Scientist: The target is the phage minor structural protein from Bifidobacterium, or possibly one domain of it: MTETLPVWAVILTAVIGSGATGTFTAWILRRFEKPSALERAMRLILFLRLEEINDQQVEDGHVCPIHVKERAEQIYSAYHDLGGNGLGTAMIEDIRDAHIKPDPQ

The starting nanobody, numbered sequentially along its chain, is: EVQLVESGGGLVQPGGSLRLSCVGSGRYFIYMDVGWYRQAPGQEPEFLARIDPLEITSYADSVKGRFTISRDLAKSTVYLQMDYLKPEDTAVYYCNADKVRWKEDAWGQGTQVTVSS

The predicted pose of the binder on its target:
Amino acid sequence: MTETLPVWAVILTAVIGSGATGTFTAWILRRFEKPSALERAMRLILFLRLEEINDQQVEDGHVCPIHVKERAEQIYSAYHDLGGNGLGTAMIEDIRDAHIKPDPQ
Amino acid sequence: EVQLVESGGGLVQPGGSLRLSCVGSGRYFIYMDVGWYRQAPGQEPEFLARIDPLEITSYADSVKGRFTISRDLAKSTVYLQMDYLKPEDTAVYYCNADKVRWKEDAWGQGTQVTVSS
């Protein structure tokens, strides 16, 4: 009787027995997949929205309403989830640093 | 306020190479388009190359294939790599940073490039 199984056999049995094989395979394939044209387009659109907000706060003298800051955070979260970084990160940091614009009249 | 400082100019023999640097001050430089221009004495200024914040580039036909513009966001620096230099490339080279929406542009003081044997 074998008291010790190869590590790969134990792992394989656990994966098959758990029903996780399809989920793990899908995770692996997704990891090596290039971003689709849709994902790239969405990332660009989200970036352009961040740019618009950031440009506006600079035009306004480095002020931004709190609701716009909150929208920018949601936009950045999606942008980052799609693999965005670099310049978009700089934009959200500058938007965060903007002074809160007083409420309208 | 964005301020620009060019460097890397000098004397070089024909066929040689130089790399110009344009260092931008201020946190908003990285959002601006940066271009290189040159002016020889008695001539009109000439556009050479431009790079936007997304690193999309364009070149004048006169320098395409010899000059390469690039930028490093972390260093707030834009480079112009000039290869196969000719005596006709002798000029003062300027970098420019602009943002149309802000109606703002900045120019460096210029750096002399001289190509002679």

Colleague: All structures and binding effects here are computed, not measured.

Scientist: The binder's Y31, in CDR1, rests against the target's L87, M91 and D94 and hydrogen-bonds to D94 and the A90 backbone. What's the likely effect of Y31K?

Colleague: Likely a large loss in binding. No reliable bound arrangement emerges, probably because lysine cannot replace a ring that combines hydrophobic packing with hydrogen bonding. The starting design remains the baseline.

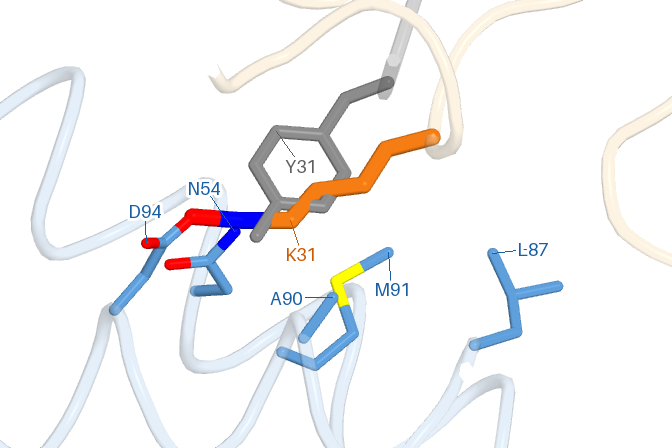
Y31K near the target's L87, A90, M91 and D94, with the old side chain gray, the new one orange and target residues blue. Here and below, any dashes link polar atoms that lie close in one sampled model; the text follows the consensus of the predictions, so the two can differ.

Scientist: In CDR1, Y28 contacts the target's V58 and hydrogen-bonds to H62; in CDR2, P53 grazes its L87. True or false: Y28Q+P53R binds less well than the baseline.

Colleague: False; it is predicted to bind better and becomes the baseline. Q28 keeps only V58, while R53 lies against the target's F47, E51 and L87 and takes over the E51 salt bridge from the binder's K99. Arginine's reach and charge plausibly help, though the changes come together.

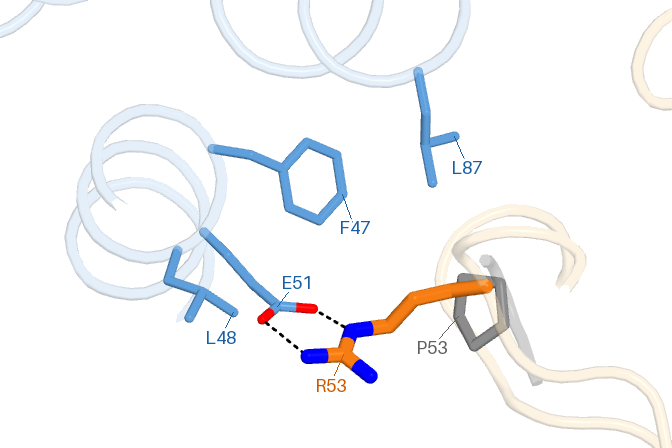
P53R beside the target's F47, L48, E51 and L87.

Scientist: Neither M32 in CDR1 nor D105 in CDR3 steadily touches the target. Is it correct to say M32L+D105N outperforms the baseline?

Colleague: Correct; it is predicted to do better, and both changes carry forward. Neither new residue makes steady contact, so the effect may be indirect. The binder's L54 gains the target's L44, and K99 and R101 gain salt bridges to E51 and E52 respectively, although Q28 loosens from V58.

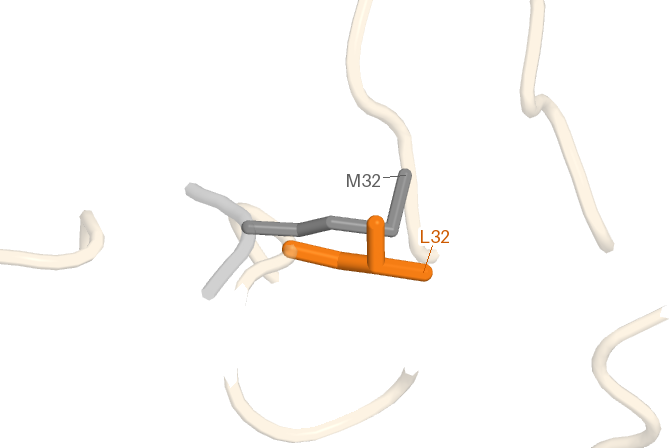
M32L, with no target residue close enough to draw.

Scientist: Q28 now skims the target's V58 and H62, and K99 in CDR3 pairs with its E51 and D55. What should we expect from Q28T+K99H?

Colleague: Likely a large loss. T28 settles against V58, but H99 hardly reaches D55, and the binder's R101 loses E52. A shorter, mostly neutral histidine probably suits these acids poorly, though threonine may contribute too.

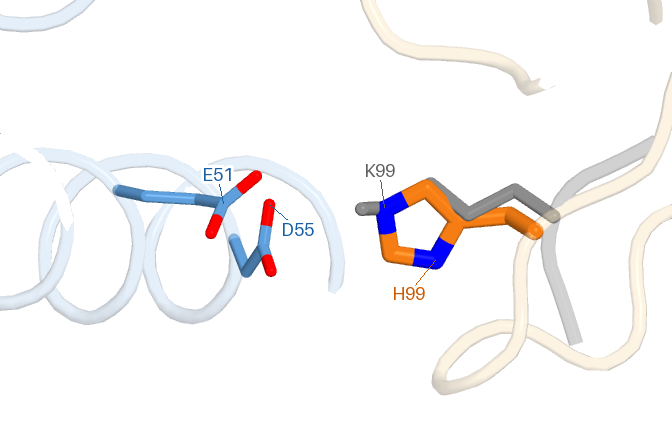
K99H near the target's E51 and D55.

Scientist: E104 in CDR3 has no lasting target contact. True or false: E104I weakens binding.

Colleague: False; predicted binding improves, making this the baseline. I104 also stays clear of the target, and the binder's K99 loses E51, so contacts don't explain the gain. Removing negative charge near an acidic surface may help.

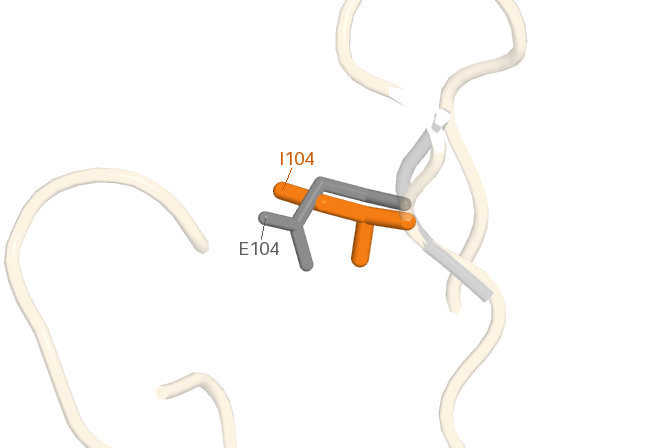
E104I, with no target residue within drawing range.

Scientist: R101 in CDR3 forms salt bridges with the target's E52, D55 and E59 and hydrogen-bonds to Q56. Does R101I outperform the baseline?

Colleague: No; it is predicted to underperform. I101 merely leans on E59, presumably because a hydrocarbon side chain offers these polar groups neither charge nor hydrogen bonds.

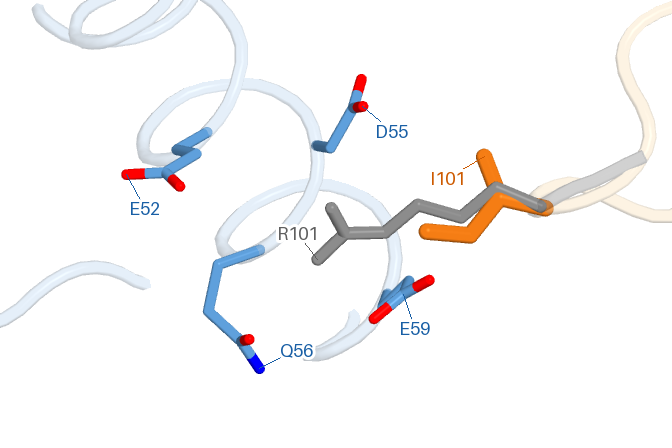
R101I beside the target's E52, D55, Q56 and E59.

Scientist: R27 in CDR1 pairs with the target's E93 and D94 and hydrogen-bonds to the A90 backbone. W102 in CDR3 covers its D55 and V58. What's the likely effect of R27F+W102K?

Colleague: Likely a large loss, with no dependable placement of the binder. Losing arginine's charge, tryptophan's broad face, or both could be responsible.

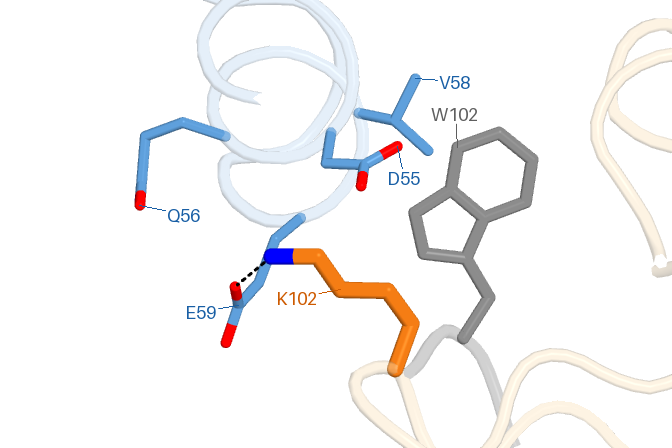
W102K near the target's D55, Q56, V58 and E59.

Scientist: Back to R101 and its partners on the target, E52, D55, Q56 and E59. True or false: R101K binds less well than the baseline.

Colleague: True; predicted binding falls. K101 still rests on D55 and E59 but forms a salt bridge only with D55, while the binder's W102 gains a hydrogen bond there. Charge alone seems insufficient: arginine's broad guanidinium group can engage more partners.

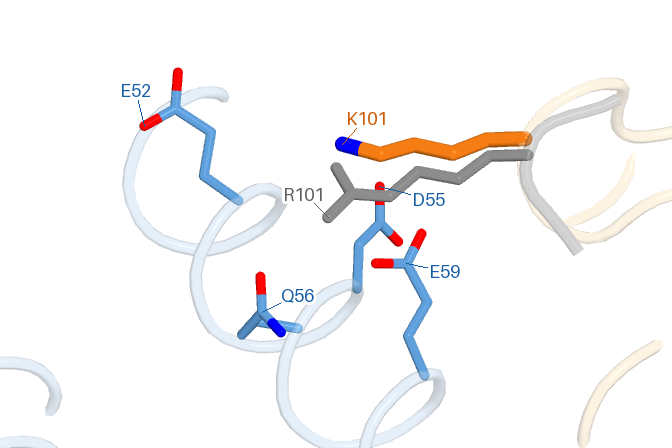
R101K beside the target's E52, D55, Q56 and E59.

Scientist: R53 pairs with the target's E51 and touches L87, while R101 engages the acids around D55. Is it correct that R53Y+R101S beats the baseline?

Colleague: Incorrect; it is predicted to do far worse, with no convincing complex. Removing both positive charges from an acidic helix may be why, but this design cannot apportion the loss.

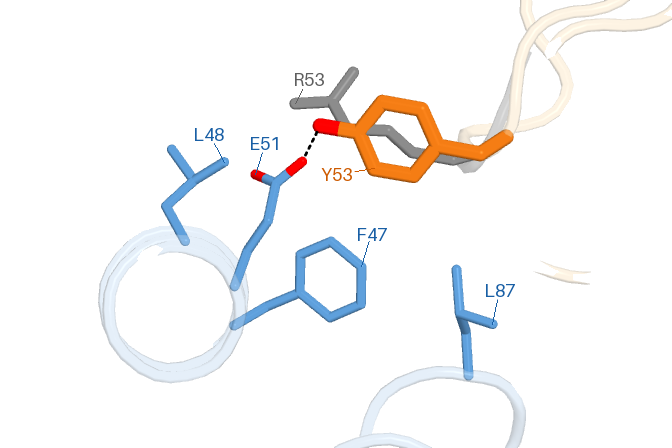
R53Y near the target's F47, L48, E51 and L87.

Scientist: I30 in CDR1 nestles against the target's L87. How is I30Y likely to fare?

Colleague: Expect a large loss in binding. Y30 only brushes L87 and A90, suggesting that the bigger ring fits less snugly than isoleucine's branched chain.

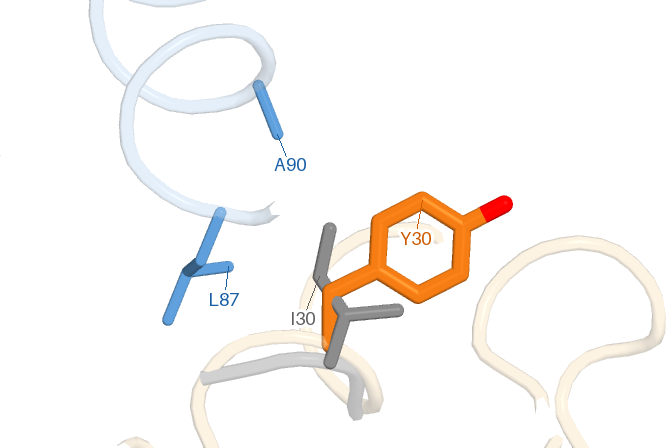
I30Y beside the target's L87 and A90.

Scientist: Take R53 alone, with its contacts to the target's E51 and L87. True or false: R53Y weakens binding.

Colleague: True; the predicted loss is large even with R101 intact. Y53 touches F47, E51 and L87 and hydrogen-bonds to E51, but the salt bridge is gone, and the binder's L54 loses the target's L44. A neutral, rigid ring seems a poor substitute despite its contacts.

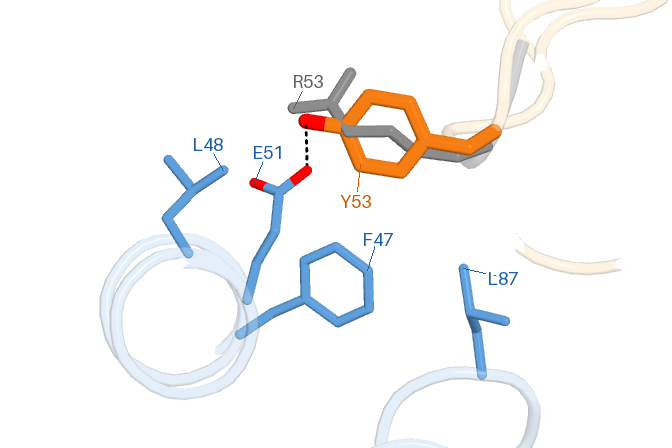
R53Y alone, beside the target's F47, L48, E51 and L87.

Scientist: The binder's E55 in CDR2 and N105 in CDR3 both lack steady target contacts. Does E55G+N105D outperform the baseline?

Colleague: No; it is predicted to underperform. Neither replacement gains a steady contact, and the binder's framework L73 loses the target's G86. Glycine's flexibility or the restored acid at 105 might matter, but the contacts leave the cause open.

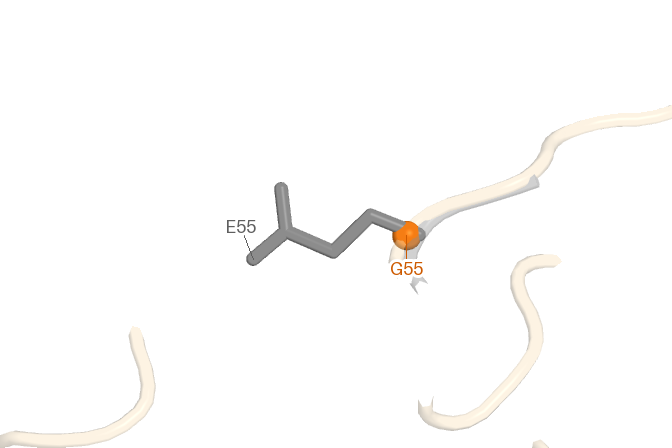
E55G, with no target residue near enough to show.

Scientist: Q28 grazes the target's V58, and W102 lies on its D55 and V58. What's the likely effect of Q28W+W102H?

Colleague: Likely a large loss. W28 contacts V58 and H62, while H102 touches D55, V58 and E59 and hydrogen-bonds to the D55 backbone. However, the binder's R27 loses its links to A90 and E93 and its packing on D94, which may outweigh those gains. Either change could be responsible.

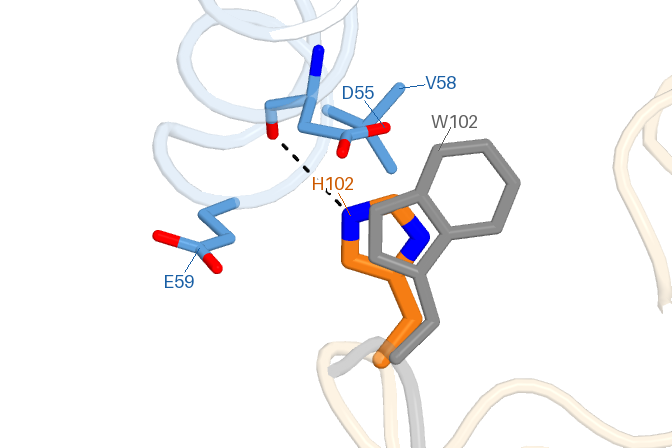
W102H beside the target's D55, V58 and E59.

Scientist: Again Q28 skims the target's V58, and I30 sits against its L87. True or false: Q28Y+I30A binds less well than the baseline.

Colleague: True; predicted binding is far weaker. Y28 touches and hydrogen-bonds to H62, but the small A30 scarcely reaches L87, and the binder's R27 loses the same contacts as in the previous design. Both designs put a large ring at 28, which may shift its neighbor, though neither isolates that change.

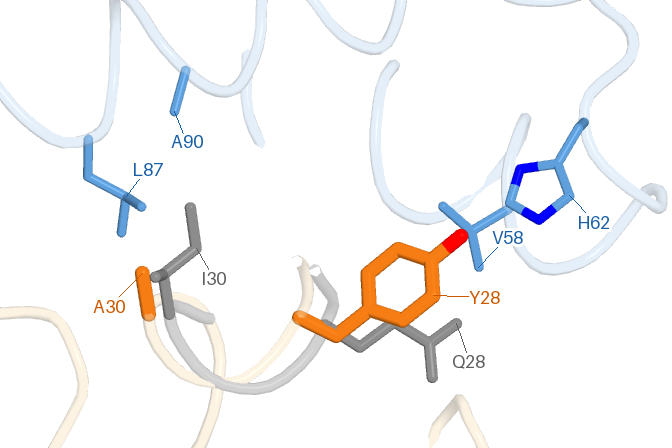
Q28Y+I30A near the target's V58, H62, L87 and A90.

Scientist: R27 itself engages the target's A90, E93 and D94. Is it correct that R27V outperforms the baseline?

Colleague: Incorrect; it is predicted to fall far short. V27 holds no steady contact, suggesting that this position needs length and positive charge to engage those acids.

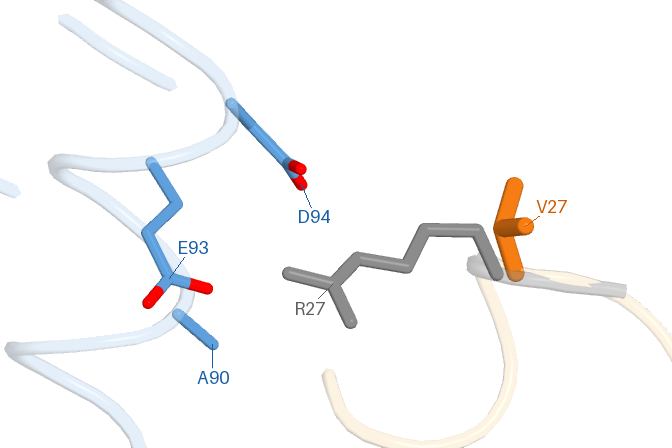
R27V near the target's A90, E93 and D94.

Scientist: R53 contacts the target's E51 and L87, whereas N105 has no steady partner. What would R53P+N105D likely do?

Colleague: Likely reduce binding. P53 only grazes L87, D105 remains unengaged, and the binder's L54 loses the target's L44. The missing E51 salt bridge may contribute, but the drop is smaller than with R53Y, so tyrosine probably carries an additional cost.

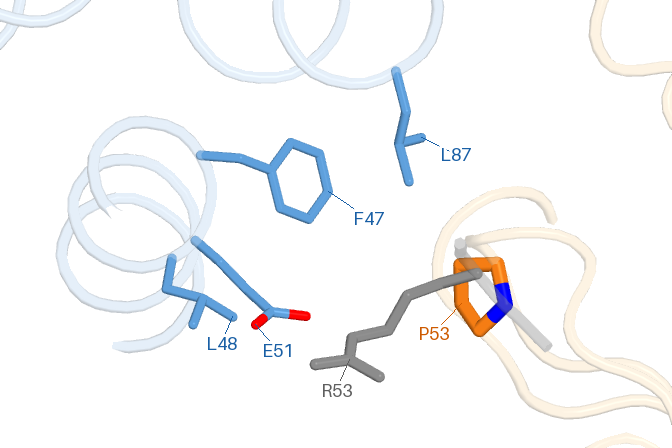
R53P beside the target's F47, L48, E51 and L87.

Scientist: Y31 rests on the target's L87 and M91, hydrogen-bonding to D94 and the A90 backbone. True or false: Y31R weakens binding.

Colleague: True; the predicted loss is large and, as with lysine, no reliable complex emerges. Despite nearby D94, this partly hydrophobic site apparently prefers tyrosine to a positive charge.

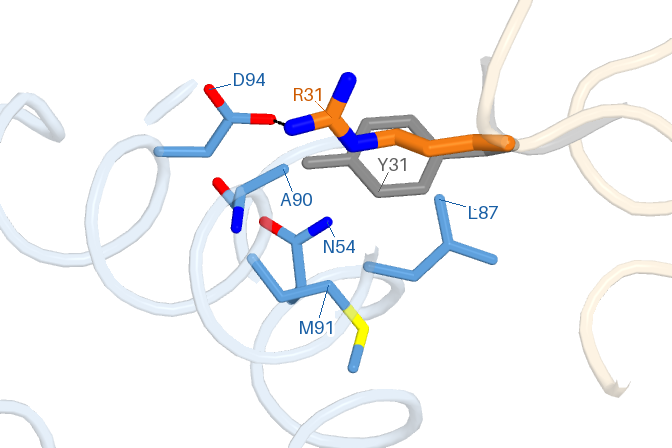
Y31R near the target's N54, L87, A90, M91 and D94.

Scientist: Which design is best overall?

Colleague: The one carrying Y28Q+M32L+P53R+E104I+D105N. It is predicted to bind far better than the start, with moderate confidence in its modelled interface: EVQLVESGGGLVQPGGSLRLSCVGSGRQFIYLDVGWYRQAPGQEPEFLARIDRLEITSYADSVKGRFTISRDLAKSTVYLQMDYLKPEDTAVYYCNADKVRWKINAWGQGTQVTVSS

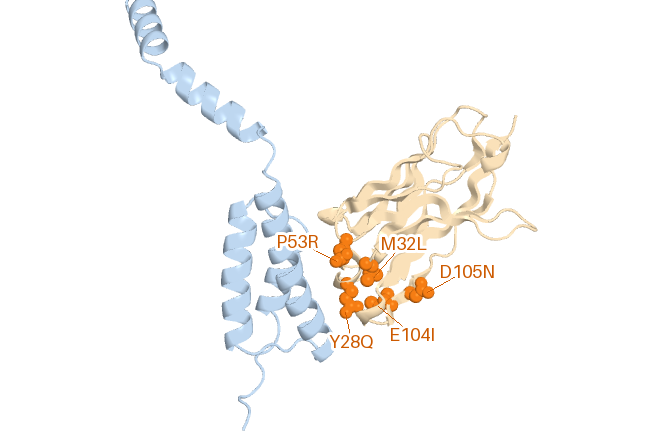
The final complex, with the target pale blue, the binder pale orange and side chains differing from the start as orange spheres.

Scientist: What does this target want from a binder?

Colleague: The predictions favor arginines facing its acids: binder position 27 for E93 and D94, 53 for E51, and 101 for E52, D55 and E59. On its hydrophobic surface, they favor isoleucine at 30 against L87 and tyrosine at 31 against L87 and M91, with hydrogen bonds to A90 and D94.

The binder's K99 pairs with the target's D55, and W102 covers D55 and V58; both look worth keeping, though neither is changed alone. Its L54 on the target's L44 and F47, and L73 on G86 and L87, complete the modelled interface.

The predictions argue against replacing those arginines, even with lysine at 101, and against positive charge at 31, tyrosine at 30 or glutamate at 104. More tentatively, they discourage large rings at 28 and aspartate at 105.